# An antibody Fv against a Bradyrhizobium DUF2188 protein

A valine near the end of a helix sits at the heart of this site, with three antibody loops gathered around it. It belongs to our target, the DUF2188 domain-containing protein of Bradyrhizobium sediminis.

Target sequence: MSIRRDTWYVAFRHPNGLPEAYARASRTFATELEAKQFAAERLVDGCDDVTAGTLNPHQPKRIIGSSQLPRWLGIDK

Starting Fv: VH: EVQLVESGGGLVKPGGSLKLSCAASGFNFQIFHMSWVRQTPEKRLEWVAMIKPSKGATYYPDSVKGRFTISRDNAKNTLYLQMSSLRSEDTAMYYCARIDFYGALAYWGQGTLVTVSS VL: DIQMTQSPASQSASLGESVTITCLASQTISNWLAWYQQKPGKSPQLLIYAASNLADGVPSRFSGSGSGTKFSFKISSLQAEDFVSYYCQQSYSYPYTFGGGTKLEIK

Here is the predicted structure of the unmutated complex.
């Protein structure tokens, strides 16, 4: 029996008014598409420092820094 | 290139119904919030609906709530607006728009005209 | 609902001058304000998001500033194509709302 596992993450800071220590959060997802949807929503919500990447055992390994996130989402100017 | 093309506008009588479509291309439609915005004959801009990419959560102003339904078909890259119980004040150019950073409407279609008249 | 009061409704100016348009929000919207340009017969085009960030491809003569309740939009060195309409929009809370618009006319 195969069990789906989360192999993607999105990390972010909550917008406006939250202490920096409590602002940082993350979520995990089974697919890149779900991660992209969540990351794009964070940008709509004005979250800072939105990053994404892969979790074991996903291959190839990927790390998407905040400066690369718009390109990863297809928002790139 | 991002493209949004609205269709389905026309002349309709008060109390009638109309369904608008917006064909999206040039971007990954299924990850973005999408919205409908209308411009009245007096050139006022009014936001009328928004839909999230997943789970189907939708939002409306009170002026259209219960009469308009926004929906999307991610497989067809298409956004819809079902309008019912139309009133003369619903007469407007209806635009499809993609929501980007900070809720800004980064891309708009050319619009489709809806005229509600006896 | 958050009301956006945009002023002036109409403004005359000459080529090469600078103009400033303002929007006042009925309550704080932090920096959740966008500015749009609309040419006659065309859809609006995003110029500025988050109060001060230029959208891609927008000339540097356009700028925005402000936070909280008072926001300014400035066009420096007016070009002929700038004499069109402008709108602000808040996205702090639903429903999203727009200012009433400013029509910029050549003197």
């Amino acid at each position: 029996m195969s069990i789906r596992r989360d192999t993607w993450y999105v990390a972010f800071r909550h917008p406006n008014g939250l202490p920096e220590a409590y602002a940082r959060a993350s979520r995990t997802f089974a697919t890149e598409l779900e991660a992209k949807q969540f990351a794009a929503e964070r940008l709509v919500d004005g979250c800072d420092d939105v990053t994404a990447g892969t979790l074991n055992p996903h291959q190839p390994k990927r790390i998407i820094g905040s400066s690369q996130l718009p390109r990863w989402l297809g928002i790139d100017k | 290139e991002v493209q949004l093309v609205e269709s389905g506008g026309g002349l309709v009588k008060p109390g009638g119904s109309l369904k608008l479509s917006c064909a999206a291309s040039g971007f990954n439609f299924q990850i973005f919030h999408m919205s409908w915005v209308r411009q009245t004959p007096e050139k006022r801009l009014e936001w009328v609906a928004m839909i999230k990419p997943s789970k189907g959560a939708t939002y409306y102003p009170d002026s259209v709530k219960g009469r308009f339904t926004i929906s999307r078909d991610n497989a067809k890259n298409t956004l819809y607006l079902q309008m019912s119980s139309l009133r003369s004040e619903d007469t407007a150019m209806y635009y499809c728009a993609r929501i980007d950073f900070y809720g800004a409407l980064a891309y708009w279609g050319q619009g489709t005209l809806v005229t509600v008249s006896s | 609902d958050i009301q956006m009061t945009q002023s002036p409704a109409s403004q005359s100016a000459s080529l090469g001058e600078s103009v400033t348009i303002t929007c006042l929000a009925s309550q704080t919207i932090s920096n959740w304000l966008a500015w749009y340009q609309q040419k006659p017969g065309k859809s609006p085009q995003l110029l500025i998001y988050a109060a001060s960030n230029l959208a891609d491809g927008v000339p540097s003569r356009f700028s925005g500033s402000g936070s909280g309740t008072k926001f300014s939009f400035k066009i420096s060195s007016l070009q002929a194509e700038d004499f069109v309409s402008y709108y602000c929009q808040q996205s702090y809370s639903y429903p999203y709302t727009f200012g009433g618009g400013t029509k910029l006319e050549i003197k």

All structures and binding effects here are model predictions, not experimental findings. Antibody residues are marked HC (heavy chain) or LC (light chain) and numbered sequentially along each chain. Each candidate carries one substitution in the running best, which at first is the starting Fv.

## CDR-H1 and CDR-H2 along the helix

We begin with HC Lys52Tyr in CDR-H2, where the lysine forms a salt bridge with target Glu41. Is this candidate predicted to bind more or less avidly than the running best?

Less avidly. The tyrosine only grazes Glu41, and a neutral ring probably cannot make up for the lost pairing of charges.

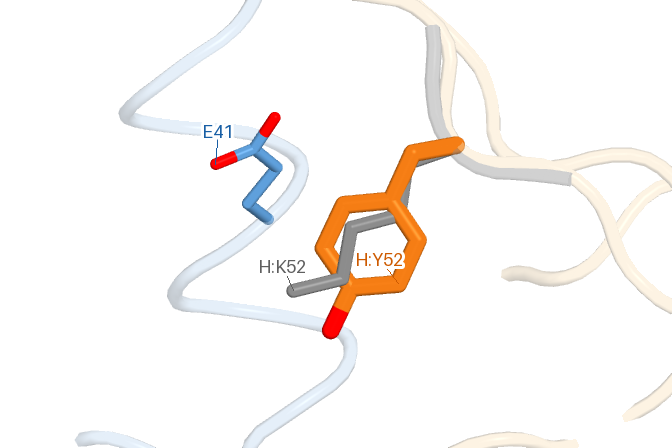
HC Lys52Tyr near target Glu41, with the old side chain in gray, the new one in orange and the target in blue. The close-ups each come from a single predicted structure, whose polar contacts are dashed; some don't hold up in repeat predictions, and the text doesn't count them.

In CDR-H1, HC Phe32 rests against target Ile75. If HC Phe32Val goes in, is the modelled complex more or less stable?

Less stable. Valine hardly reaches Ile75, and HC Phe101 loses its contact there too. HC Asn28 gains hydrogen bonds to the backbone of target Leu73 and Gly74, but these apparently do not repay the lost hydrophobic packing.

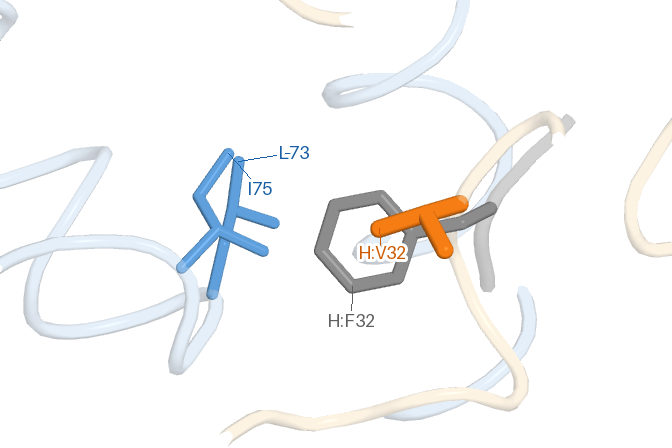
HC Phe32Val with target Leu73 and Ile75.

Next door, HC Ile31 nestles against target Lys36, Gln37 and Leu73. What verdict describes the predicted effect of HC Ile31Pro on binding?

Decline, and a steep one. The candidate has no reliable placement on the target. Proline shortens the side chain and constrains the backbone, either of which could unsettle this loop.

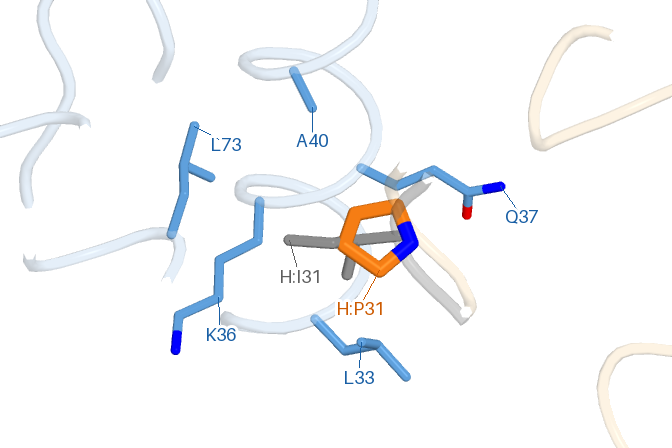
HC Ile31Pro with target Leu33, Lys36, Gln37, Ala40 and Leu73.

HC Lys52Leu puts an aliphatic side chain in place of the salt-bridge partner of target Glu41. How does it fare in the prediction against the running best?

It fares worse. Leucine scarcely meets Glu41, and LC Trp32 loses contact with target Val44. Two different neutral replacements now fall short, which suggests that the positive charge matters.

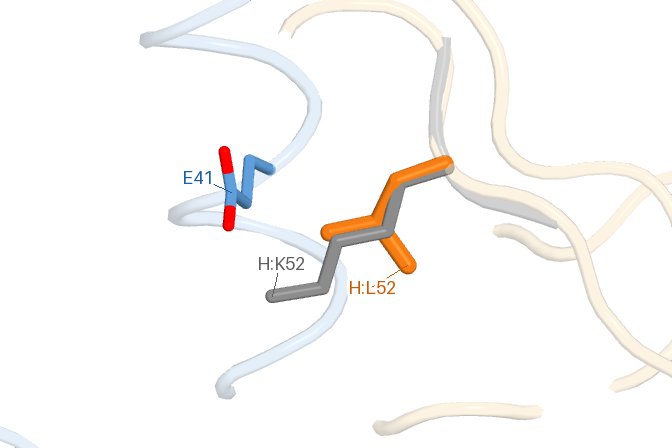
HC Lys52Leu near target Glu41.

HC Gln30 lies against target Leu33 and makes a hydrogen bond, through backbone, with target Gln37. Is HC Gln30Trp expected to bind more tightly?

No, predicted binding is far weaker, and the model cannot place the antibody with confidence. The bulky, rigid indole may not fit where a slender glutamine does.

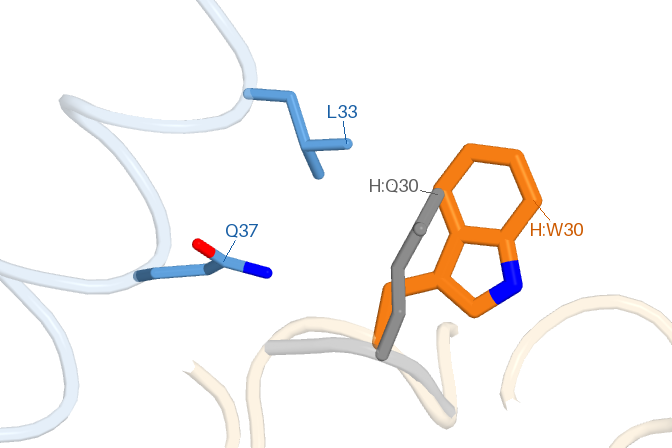
HC Gln30Trp with target Leu33 and Gln37.

## CDR-H3 and the flanks of the site

In CDR-H3, HC Tyr102 makes a main-chain hydrogen bond with target Leu43 and lies over target Gly46. Would you expect HC Tyr102Leu to bind more or less avidly?

Far less avidly, the prediction says, and no dependable arrangement emerges. Leucine has the same backbone groups, so the likely loss is the flat ring, which suits the surface left open by a glycine.

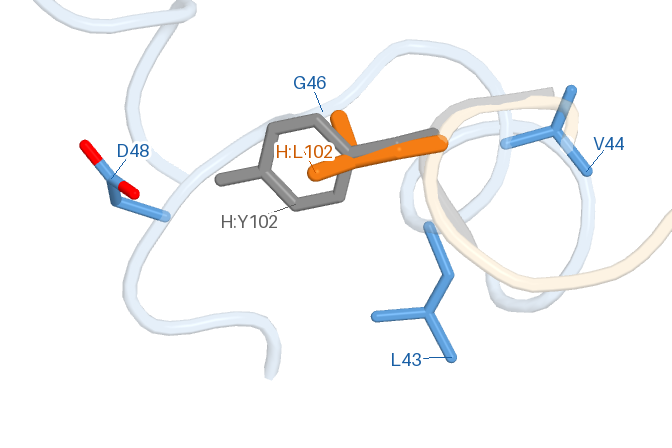
HC Tyr102Leu with target Leu43, Val44, Gly46 and Asp48.

HC Gln30Glu keeps the shape of the residue touching target Leu33 and Gln37, but adds a charge. Does the computed complex become more or less stable?

Less stable. Both the packing and the hydrogen bond remain, so the contacts do not explain it. A carboxylate may be costly to shield from water beside a leucine.

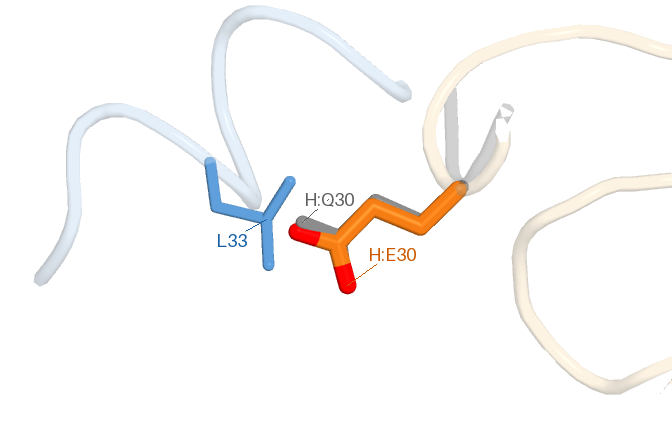
HC Gln30Glu beside target Leu33.

HC Tyr102Val sets a small, branched residue where the tyrosine meets target Leu43 and Gly46. What is the predicted consequence?

Decline, by a wide margin. The binding geometry again becomes uncertain. As with leucine, hydrophobic character alone seems no substitute for the tyrosine ring.

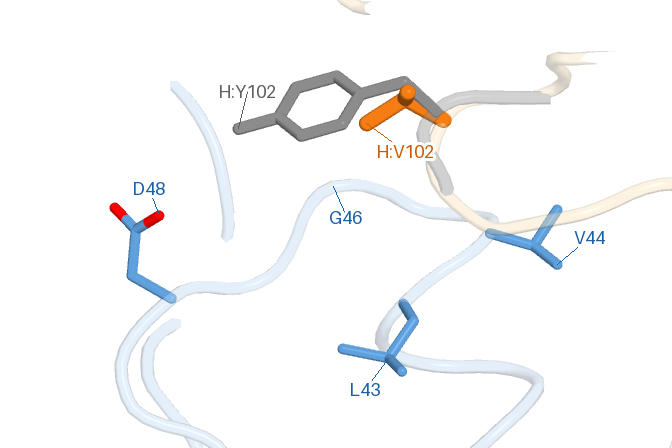
HC Tyr102Val laid onto the earlier design's pose, with target Leu43, Val44, Gly46 and Asp48.

In CDR-L1, LC Ser30 has no lasting contact with the target. How does LC Ser30Asn fare in the model?

It fares about equally. Asparagine finds no steady partner either, so the exchange of small polar residues probably goes unfelt. The starting Fv remains the running best.

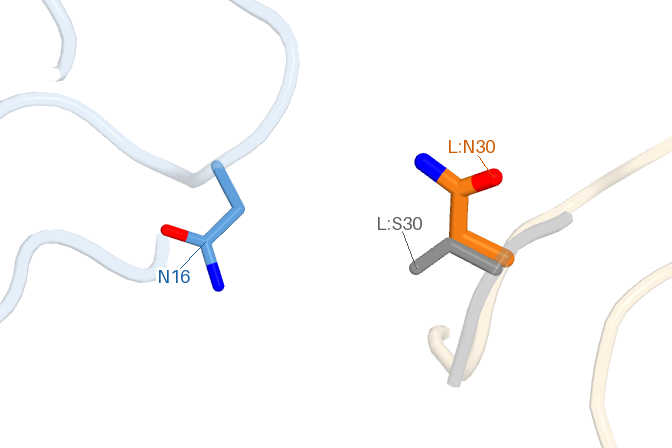
LC Ser30Asn with target Asn16.

## CDR-H3 beside Leu43 and Val44

HC Asp100 only brushes target Leu43, Val44 and Ile75. Is HC Asp100Glu predicted to bind more tightly than the running best?

Yes, more tightly, and this candidate becomes the running best. Glutamate brushes the same residues, so the contacts offer no clear reason. Its extra methylene might let the charge sit more comfortably beside these nonpolar side chains.

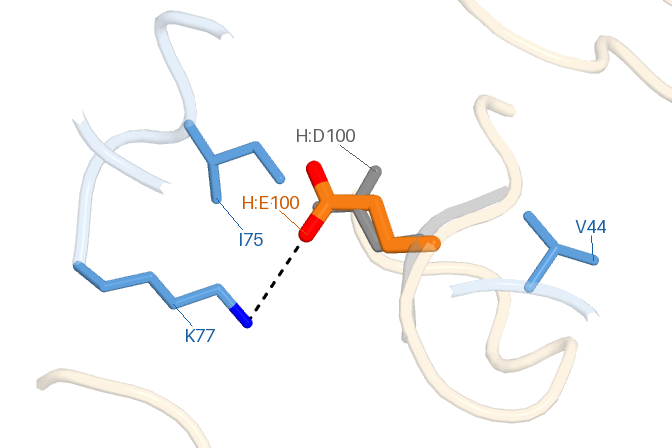
HC Asp100Glu with target Val44, Ile75 and Lys77.

HC Gly103 makes a main-chain hydrogen bond with target Val44. With HC Gly103Ala added, is modelled binding more or less avid?

More avid, and we carry the alanine forward alongside HC Glu100. The hydrogen bond persists, though LC Trp32 loses its contact with Val44. A methyl group restricts backbone motion, so it may help hold the loop in its binding shape while leaving the amide NH available.

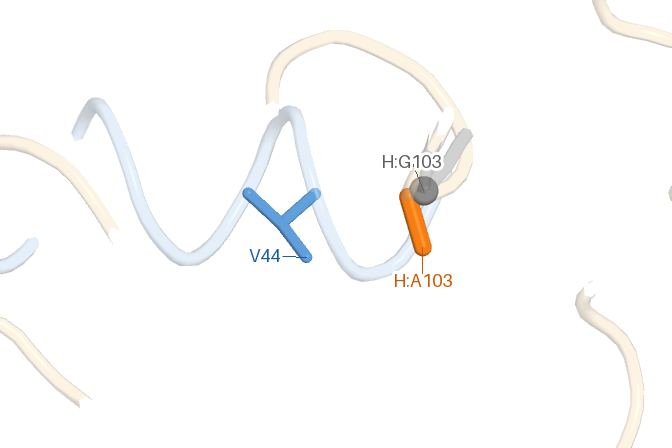
HC Gly103Ala beside target Val44.

HC Phe101 presses against target Leu43 and Ile75. If HC Phe101Tyr goes in, is the predicted complex more or less stable?

More stable, so the tyrosine joins the running best. Its ring stays against Leu43 but gives up Ile75, which HC Glu100 contacts in this design. The hydroxyl has no evident hydrogen-bond partner on the target, and the reason for the gain is unclear.

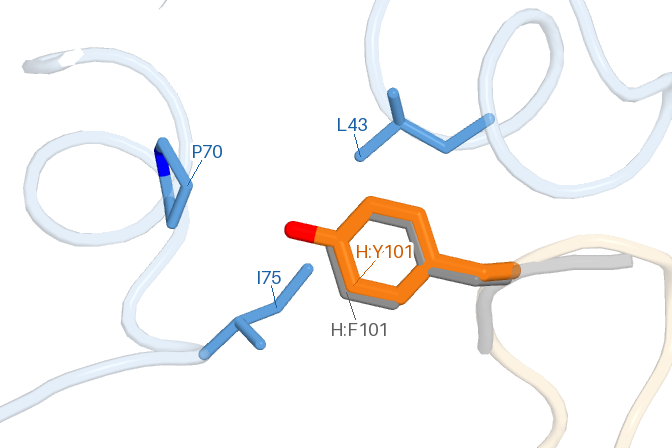
HC Phe101Tyr with target Leu43, Pro70 and Ile75.

## Across CDR-H1 and CDR-H3

HC Ile31Leu moves only the branch point of the side chain that meets target Lys36, Gln37 and Leu73. What verdict sums up the predicted effect?

Decline. Leucine touches the same residues, but HC Glu100 loses its contact with target Ile75. Taken with the proline result, this suggests that isoleucine's particular shape helps seat the antibody.

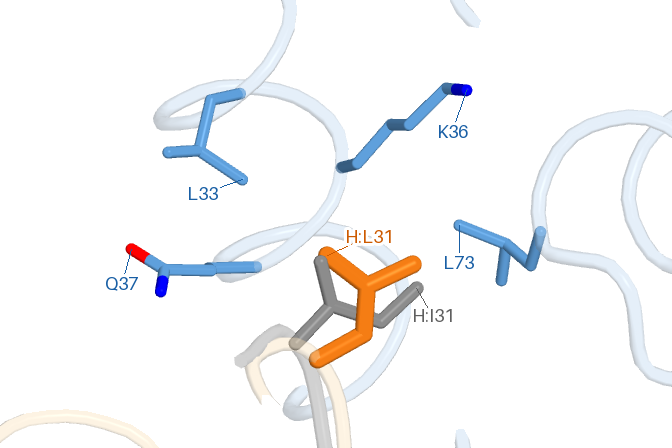
HC Ile31Leu with target Leu33, Lys36, Gln37 and Leu73.

HC Tyr102Asp puts a short acid in place of the tyrosine at target Leu43 and Gly46. How does it fare by computation?

It fares far worse, with no trustworthy placement. Like leucine and valine, aspartate lacks the ring, which is probably the shared problem. Repulsion from target Asp45 or Asp48 could add to it.

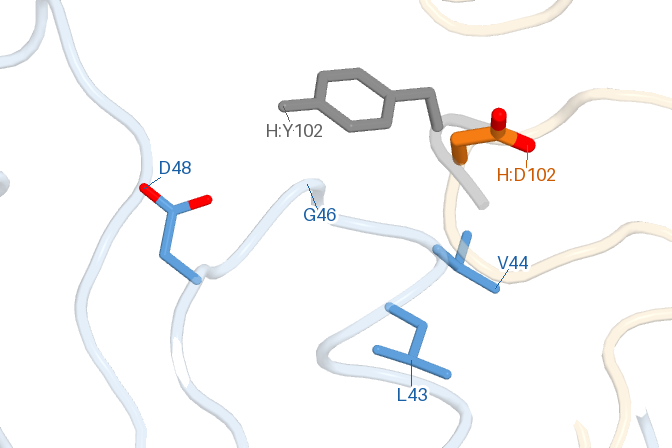
HC Tyr102Asp laid onto the earlier design's pose, with target Leu43, Val44, Gly46 and Asp48.

HC Phe32Ser exchanges the ring that rests on target Ile75 for a small polar group. Is this candidate expected to bind more tightly?

No, modelled binding is weaker. Serine keeps no steady hold on the target. HC Asn28 again bonds to the backbone of target Leu73 and Gly74, and an unfavorable approach between LC Asp56 and target Asp76 disappears. As with valine, the lost ring seems to outweigh such compensation.

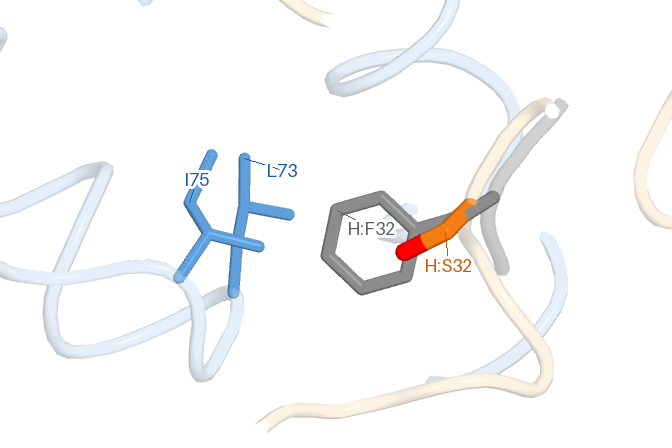
HC Phe32Ser with target Leu73 and Ile75.

HC Ala103Pro alters the residue whose main chain bonds to target Val44. Is it predicted to bind more or less avidly than the running best?

Far less avidly. Proline touches Val44, but the hydrogen bond is gone, as is the salt bridge between HC Lys52 and target Glu41. Unlike glycine and alanine, proline has no amide hydrogen to donate, which probably lets the interface shift.

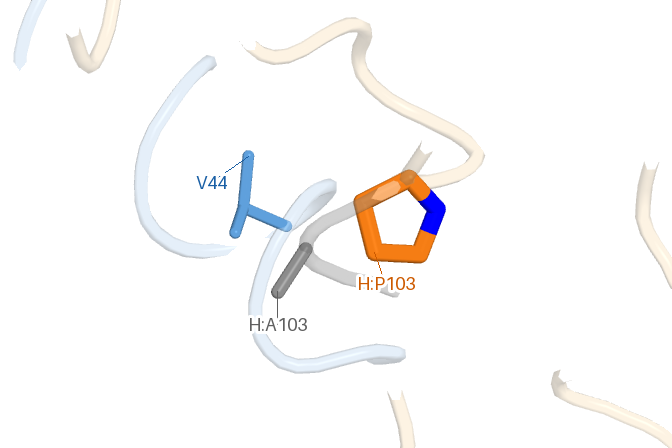
HC Ala103Pro beside target Val44.

## The assembled interface

The best design overall carries HC Asp100Glu, Phe101Tyr and Gly103Ala, all in CDR-H3. It is predicted to bind far better than the starting Fv, and its interface is modelled with confidence.

Final Fv: VH: EVQLVESGGGLVKPGGSLKLSCAASGFNFQIFHMSWVRQTPEKRLEWVAMIKPSKGATYYPDSVKGRFTISRDNAKNTLYLQMSSLRSEDTAMYYCARIEYYAALAYWGQGTLVTVSS VL: DIQMTQSPASQSASLGESVTITCLASQTISNWLAWYQQKPGKSPQLLIYAASNLADGVPSRFSGSGSGTKFSFKISSLQAEDFVSYYCQQSYSYPYTFGGGTKLEIK

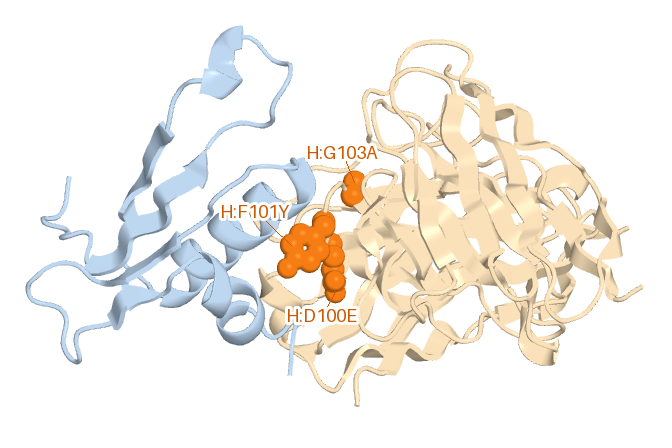
The whole final complex, with the target in pale blue, the antibody in pale orange and the side chains that differ from the start as orange spheres.

What does this target want from a binder? The predictions favor a CDR-H3 that meets the end of the helix backbone to backbone, with HC Tyr102 bonded to target Leu43 and HC Ala103 to target Val44. They favor tyrosine's flat ring at HC 102, alanine over glycine at HC 103, glutamate over aspartate at HC 100 and tyrosine over phenylalanine at HC 101.

Around that core, they favor a positive charge at HC 52 for target Glu41, a slim neutral glutamine at HC 30, isoleucine at HC 31 and an aromatic ring at HC 32 for target Ile75. HC His33, HC Ile99 and LC Trp32 also line the interface but go untested, while LC 30 accepts serine or asparagine.

The models argue against proline at HC 31 or 103, tryptophan or glutamate at HC 30, neutral replacements for HC Lys52, and giving up the ring at HC 32 or, above all, HC 102.